Q: The target is a copper-binding protein from Polynucleobacter, possibly one domain of it: MKKIITLMMCLVSFAVGATEWTKGEIRRVDAENKKVTIKHEEIKSLDMAPMSMVFNVETTEVLKGVNPGDQVEFVAEQKGTKLFAKQLRKIP

The starting binder is a nanobody: QVQLVETGGGLVQPGGSLRLSCAASGFTSSSSYDGWARQVPGKGLEWVSRIDYDGEAIYQDSVKGRFTISRDNAKSTVYLQMNSLKPEDTAVYYCAKLILDDYDSELLWGQGTQVTVSS

Where do they meet?

A: The structures and binding outcomes here are all computed, not measured. Numbering runs sequentially along each chain, without an antibody scheme. The nanobody's CDR1, CDR2 and framework meet the target around Asp47 and Ala49. CDR3 covers the target's Met48, Met51 and Met53 and reaches its Lys35, Gln78, Thr81 and Lys82.

Q: Round 1 makes R50K/L98G in the binder. What happens?

A: Arg50 forms a salt bridge with target Asp47, and Leu98 rests on the methionine patch. The pair is predicted to diminish binding sharply, leaving no reliable pose. Glycine probably leaves a hydrophobic gap, though either mutation could be responsible.

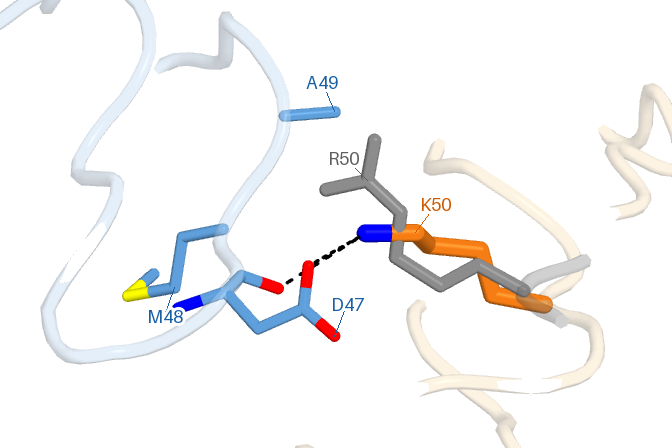
R50K is shown with the old side chain gray, the new one orange, and target Asp47, Met48 and Ala49 blue. These views use one predicted model apiece and draw its polar contacts as dashes; some don't hold up in repeat predictions, and the text doesn't count them.

Q: What about Y33E/D104G?

A: Tyr33 lies against target Ala49 and Met51, while Asp104 pairs with target Lys35 and Lys82. Predicted binding falls steeply, with no dependable pose. Losing the charge that complements those lysines is one plausible cause.

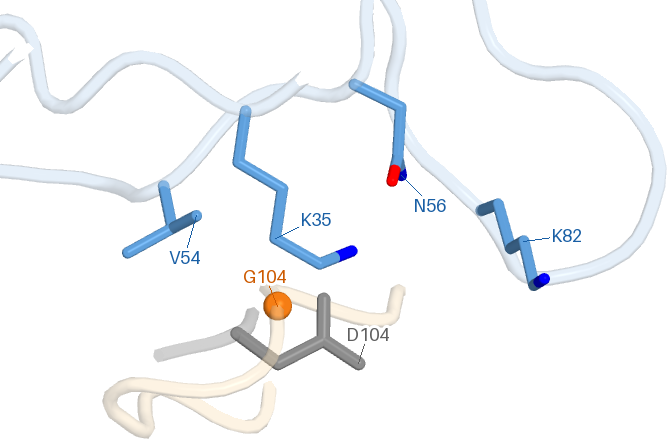
D104G is shown with target Lys35, Val54, Asn56 and Lys82.

Q: And R50L/Y103G?

A: Besides its salt bridge, Arg50 touches target Met48 and Ala49; Tyr103 hydrogen-bonds through its backbone to target Lys35. Binding is predicted to diminish greatly, and the geometry is unresolved. Leucine cannot pair with an aspartate, and glycine may loosen CDR3.

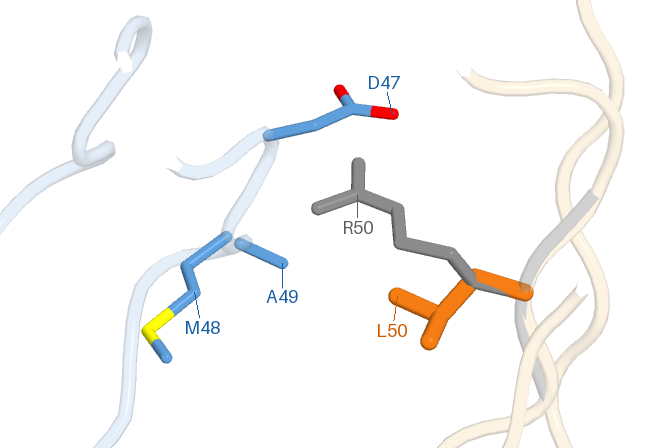
R50L is overlaid on the earlier pose beside target Asp47, Met48 and Ala49.

Q: How does R50F/L100W fare?

A: It replaces Arg50, the partner of target Asp47, and Leu100, which only grazes target Met51, Ser52 and Met53. Modelled binding diminishes. No trustworthy pose emerges, but the missing positive charge may again matter.

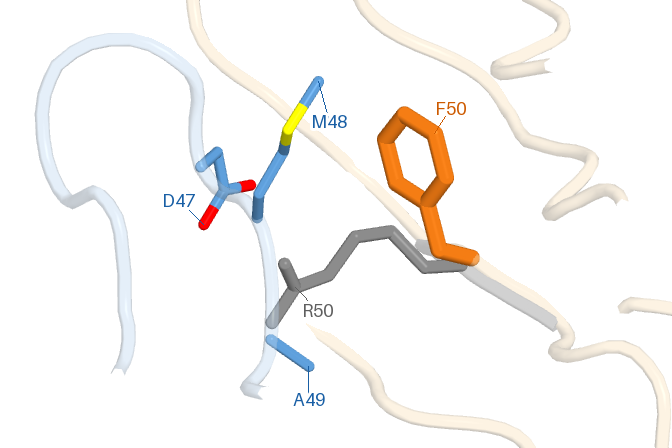
R50F is placed on the earlier pose near target Asp47, Met48 and Ala49.

Q: What does Y33W/D101W do?

A: Tyr33 contacts target Ala49 and Met51, and Asp101 brushes target Val54. The tryptophans are predicted to diminish binding. Their placement is uncertain, so excess bulk is only a guess.

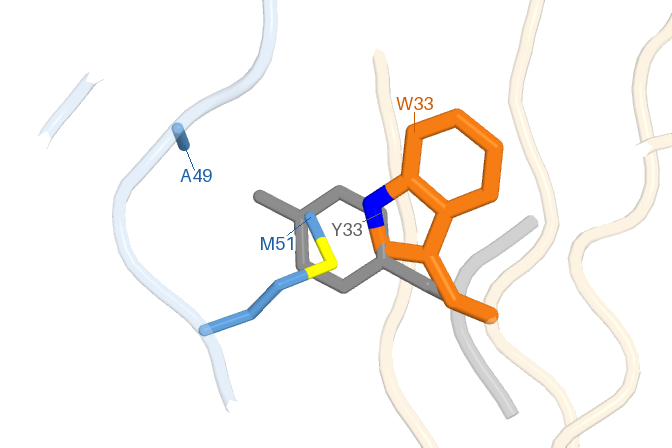
Y33W appears with target Ala49 and Met51.

Q: Round 6 is R50K/L107S. What follows?

A: Arg50 pairs with target Asp47. Leu107 nestles against target Gln78 and Leu83, its backbone bonding to Gln78 and Thr81. A large loss of binding is predicted, without a settled pose. Serine offers little hydrophobic surface, and lysine may lack arginine's reach despite sharing its charge.

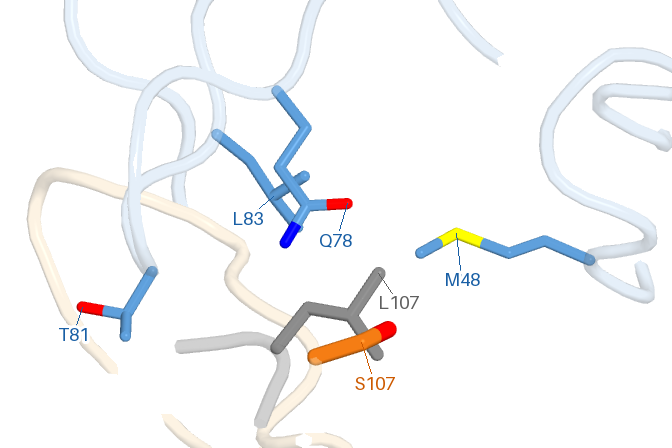
L107S is overlaid on the earlier pose with target Met48, Gln78, Thr81 and Leu83.

Q: What of Y33W/Y103I?

A: Tyr33 sits on target Ala49 and Met51, and Tyr103's backbone bonds to target Lys35. Expected binding diminishes, and the arrangement is unclear. Both rounds with Trp33 lose ground, suggesting a poor fit, but neither isolates it.

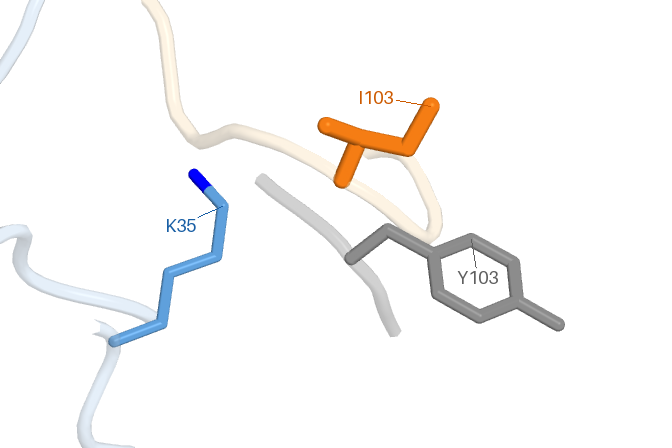
Y103I is placed on the earlier pose beside target Lys35.

Q: And Y103F/S105F?

A: Along with Tyr103, this changes Ser105, which touches target Met53 and Val54 and hydrogen-bonds to Val54's backbone. The combination is predicted to diminish binding. There is no firm pose to inspect, though losing serine's hydroxyl could contribute.

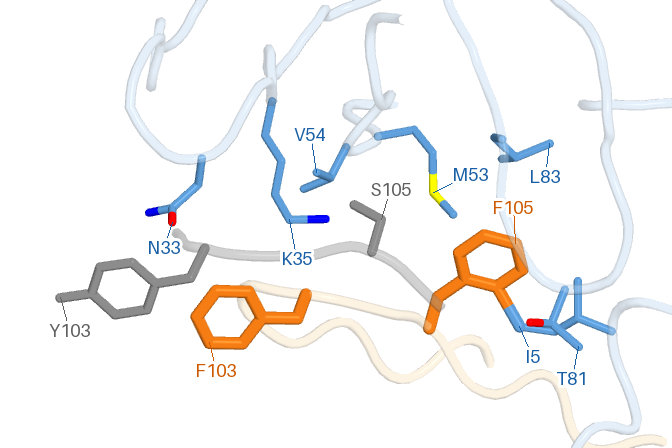
Y103F/S105F is shown with target residues including Lys35, Met53 and Val54.

Q: How about D102Q/L107M?

A: Asp102 skims target Arg28 and Val54, while Leu107 fits against target Gln78 and Leu83. Computed binding weakens, with no convincing pose. Methionine is also hydrophobic, so leucine's shape may matter, or the cost may lie with D102Q.

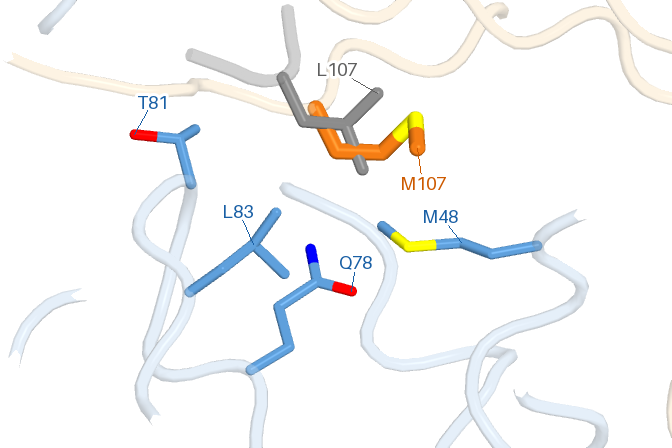
L107M appears with target Met48, Gln78, Thr81 and Leu83.

Q: What comes of S105V/E106L?

A: Ser105 bonds to target Val54, and Glu106 touches target Thr81 and forms a salt bridge with Lys82. These mutations are predicted to diminish binding severely, so the starting design remains the current lead. The new contacts are uncertain, but neither replacement side chain can hydrogen-bond.

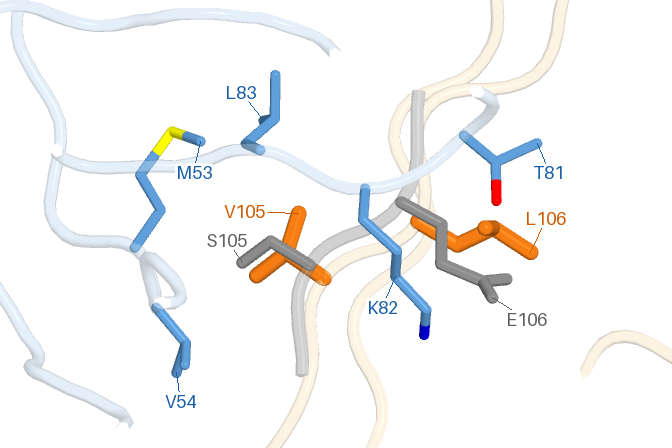
S105V/E106L is overlaid on the earlier pose near target Met53, Val54, Thr81 and Lys82.

Q: Round 11 is S32A/Y33Q. What happens?

A: Ser32 has no lasting target contact, and Tyr33 leans on target Ala49 and Met51. The pair is predicted to boost binding and becomes the current lead. Gln33 hydrogen-bonds to the backbone of target Asp47 and Ala49 and touches Met48 and Met51. Elsewhere, binder Leu107 reaches target Leu46 and binder Trp109 bonds to target Gln78, while Ser105 leaves target Met53. A neutral amide seems to suit this loop's backbone better than a ring or an acid, although Ala32 may contribute.

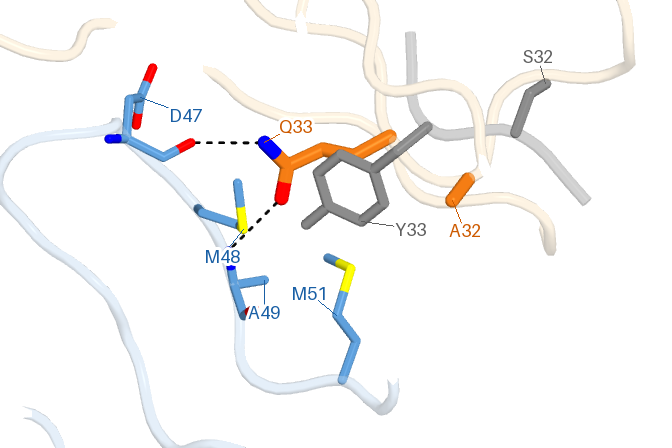
S32A/Y33Q is shown with target Asp47, Met48, Ala49 and Met51.

Q: What does D101S/Y103F do on that background?

A: Asp101 lightly touches target Val54, and Tyr103's backbone bonds to target Lys35. A boost in binding is predicted, and both mutations carry forward. The new residues keep those contacts, while target Leu46 now meets binder Trp47 instead of Leu107. The contacts don't clearly explain the gain. Phe103's presence here does hint that S105F was the liability in round 8.

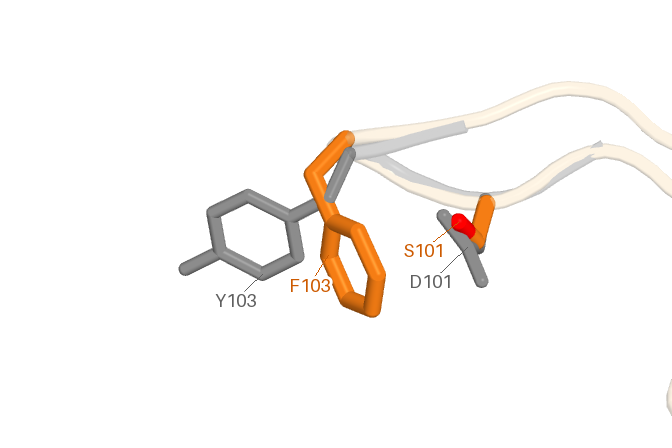
D101S/Y103F is shown with no target residue near enough to draw.

Q: And L100V/S105Y?

A: In the current lead, Leu100 rests on target Met53 and Ser105 bonds to target Val54's backbone. Binding is predicted to diminish. The nanobody docks differently: Val100 has no stable contact, while Tyr105 lies on target Met51 and Met53 and pairs backbone to backbone with Ser52 and Val54. Those additions apparently fail to make up for the rearrangement.

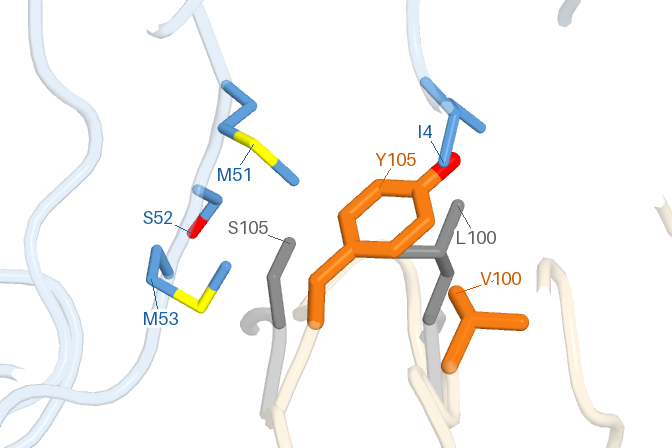
L100V/S105Y is shown near target Met51, Ser52 and Met53, with the old binder overlaid on the new pose.

Q: How does Q33Y/L108S fare?

A: Gln33 bonds to the backbone of target Asp47 and Ala49, and Leu108 covers target Thr81. Predicted binding drops sharply. Tyr33 touches target Met48 and Met51 without those bonds, Ser108 scarcely reaches Thr81, and binder Trp47 loses target Leu46. This supports a role for the amide, though lost leucine packing could also count.

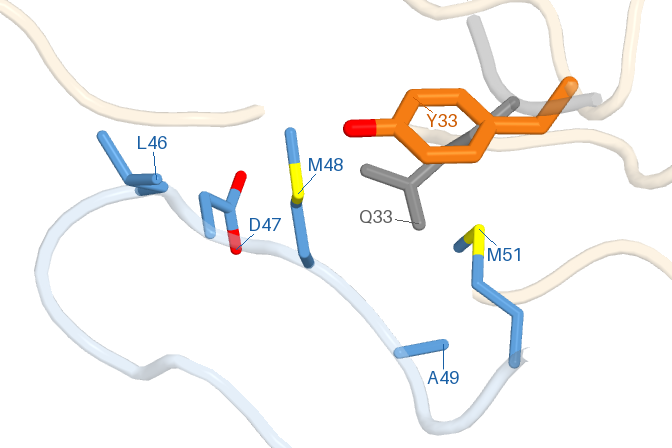
Q33Y appears with target Leu46, Asp47, Met48, Ala49 and Met51.

Q: What about D52I/E106H?

A: Asp52 makes no persistent target contact; Glu106 hydrogen-bonds to target Thr81 and pairs with Lys82. The change is predicted to boost binding and joins the current lead. Ile52 grazes target Ala49. His106 keeps the Thr81 bond and lies against Thr81 and Lys82, while binder Asp104 stops packing against that lysine but retains its salt bridge. Histidine's packing may offset the lost charge pair, or removing an acid near target Asp47 may help.

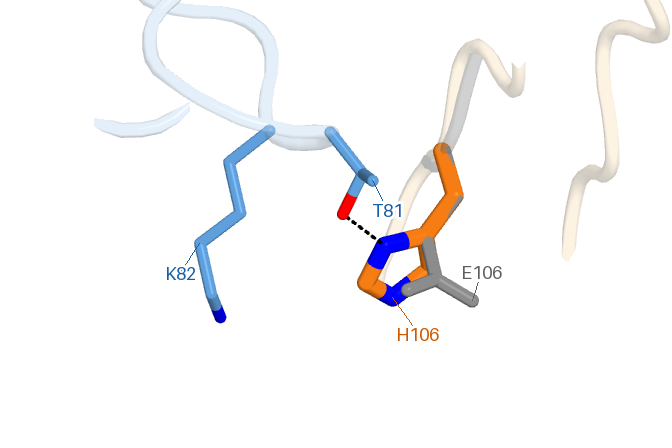
E106H is shown with target Thr81 and Lys82.

Q: Round 16 is I52R/L108V. What follows?

A: Ile52 just reaches target Ala49, and Leu108 sits against target Thr81. Binding is expected to diminish greatly. In a shifted pose, Arg52 forms a salt bridge with target Glu42 and touches Asp47 and Ala49, while Val108 disengages. Despite new contacts with target Met9 and Met51, binder Gln33 loses its Ala49 bond and binder Trp47 leaves target Leu46 and Asp47. The shift seems to cost more than it adds.

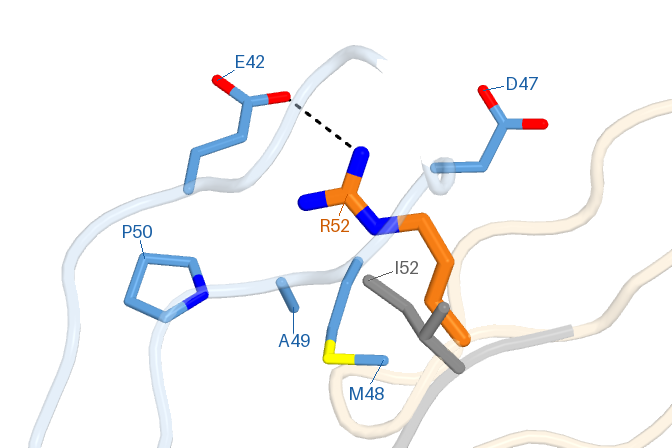
I52R is shown near target Glu42, Asp47 and Ala49, with the old binder overlaid on the new pose.

Q: What does F103Y/D104G do?

A: Phe103's backbone bonds to target Lys35, and Asp104 bridges target Lys35 and Lys82. A steep decline in binding is predicted, with no reliable pose. Earlier leads accommodate Tyr103, making D104G the likelier cause.

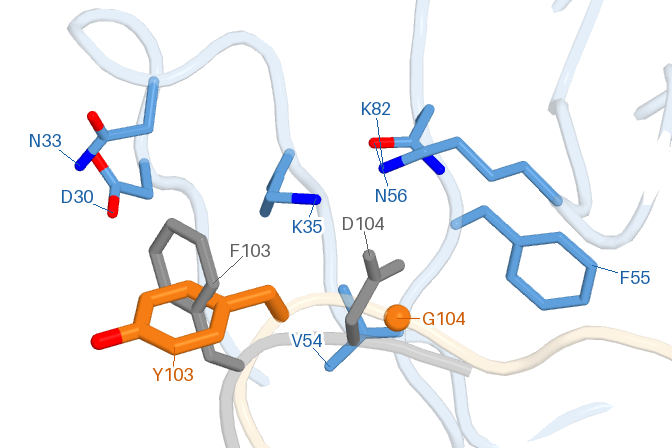
F103Y/D104G is placed on the earlier pose with target residues including Lys35, Asn56 and Lys82.

Q: And F103S/D104G?

A: The same contacts with the target's lysines are at stake. This too is predicted to diminish binding greatly, leaving the pose undefined. Every pairing with D104G fares badly, perhaps through lost charge or added flexibility, though it never appears alone.

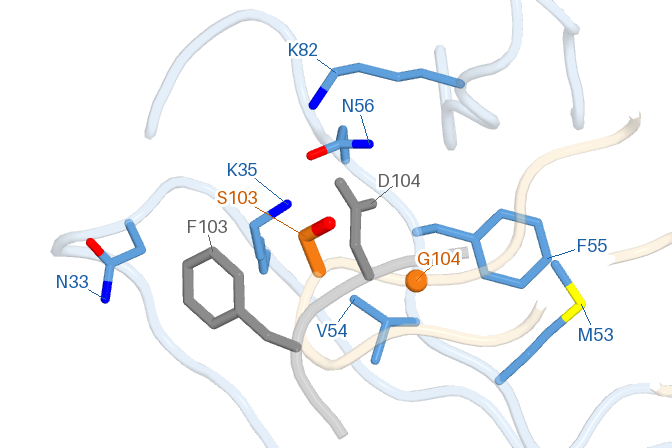
F103S/D104G is overlaid on the earlier pose with target residues including Lys35, Val54 and Lys82.

Q: Which design is best overall?

A: The round 15 design, carrying S32A/Y33Q/D52I/D101S/Y103F/E106H, is predicted to bind far better than the start, with a confidently modelled interface. Its sequence is: QVQLVETGGGLVQPGGSLRLSCAASGFTSSSAQDGWARQVPGKGLEWVSRIIYDGEAIYQDSVKGRFTISRDNAKSTVYLQMNSLKPEDTAVYYCAKLILSDFDSHLLWGQGTQVTVSS

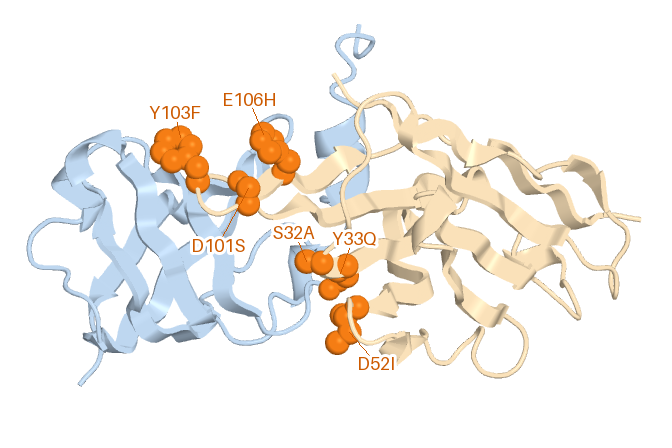
The whole complex shows the target in pale blue and the binder in pale orange, with side chains changed from the start as orange spheres.

Q: What does this target want from a binder?

A: The predictions favor hydrophobic cover for its methionines, supplied by binder Leu98 and Leu100, with polar partners on either side. On one side, they favor an amide at binder position 33 for the backbone of target Asp47 and Ala49, arginine at 50 for target Glu42 and Asp47, and framework Trp47 against target Leu46 and Asp47.

On the other, they favor an acid at binder position 104 for target Lys35 and Lys82, and a small hydrogen-bond donor at 105 for target Val54. Binder His106, Leu107 and Leu108 supply packing and hydrogen bonds around target Gln78, Thr81 and Lys82, joined by Trp109 at Gln78.

They disfavor glycine at CDR3 contacts, replacing Arg50, large rings at 33 or 105, and trimming the leucines. New contacts that come with a changed pose bring no predicted benefit here. Because the mutations come in pairs, each single-position preference remains an inference.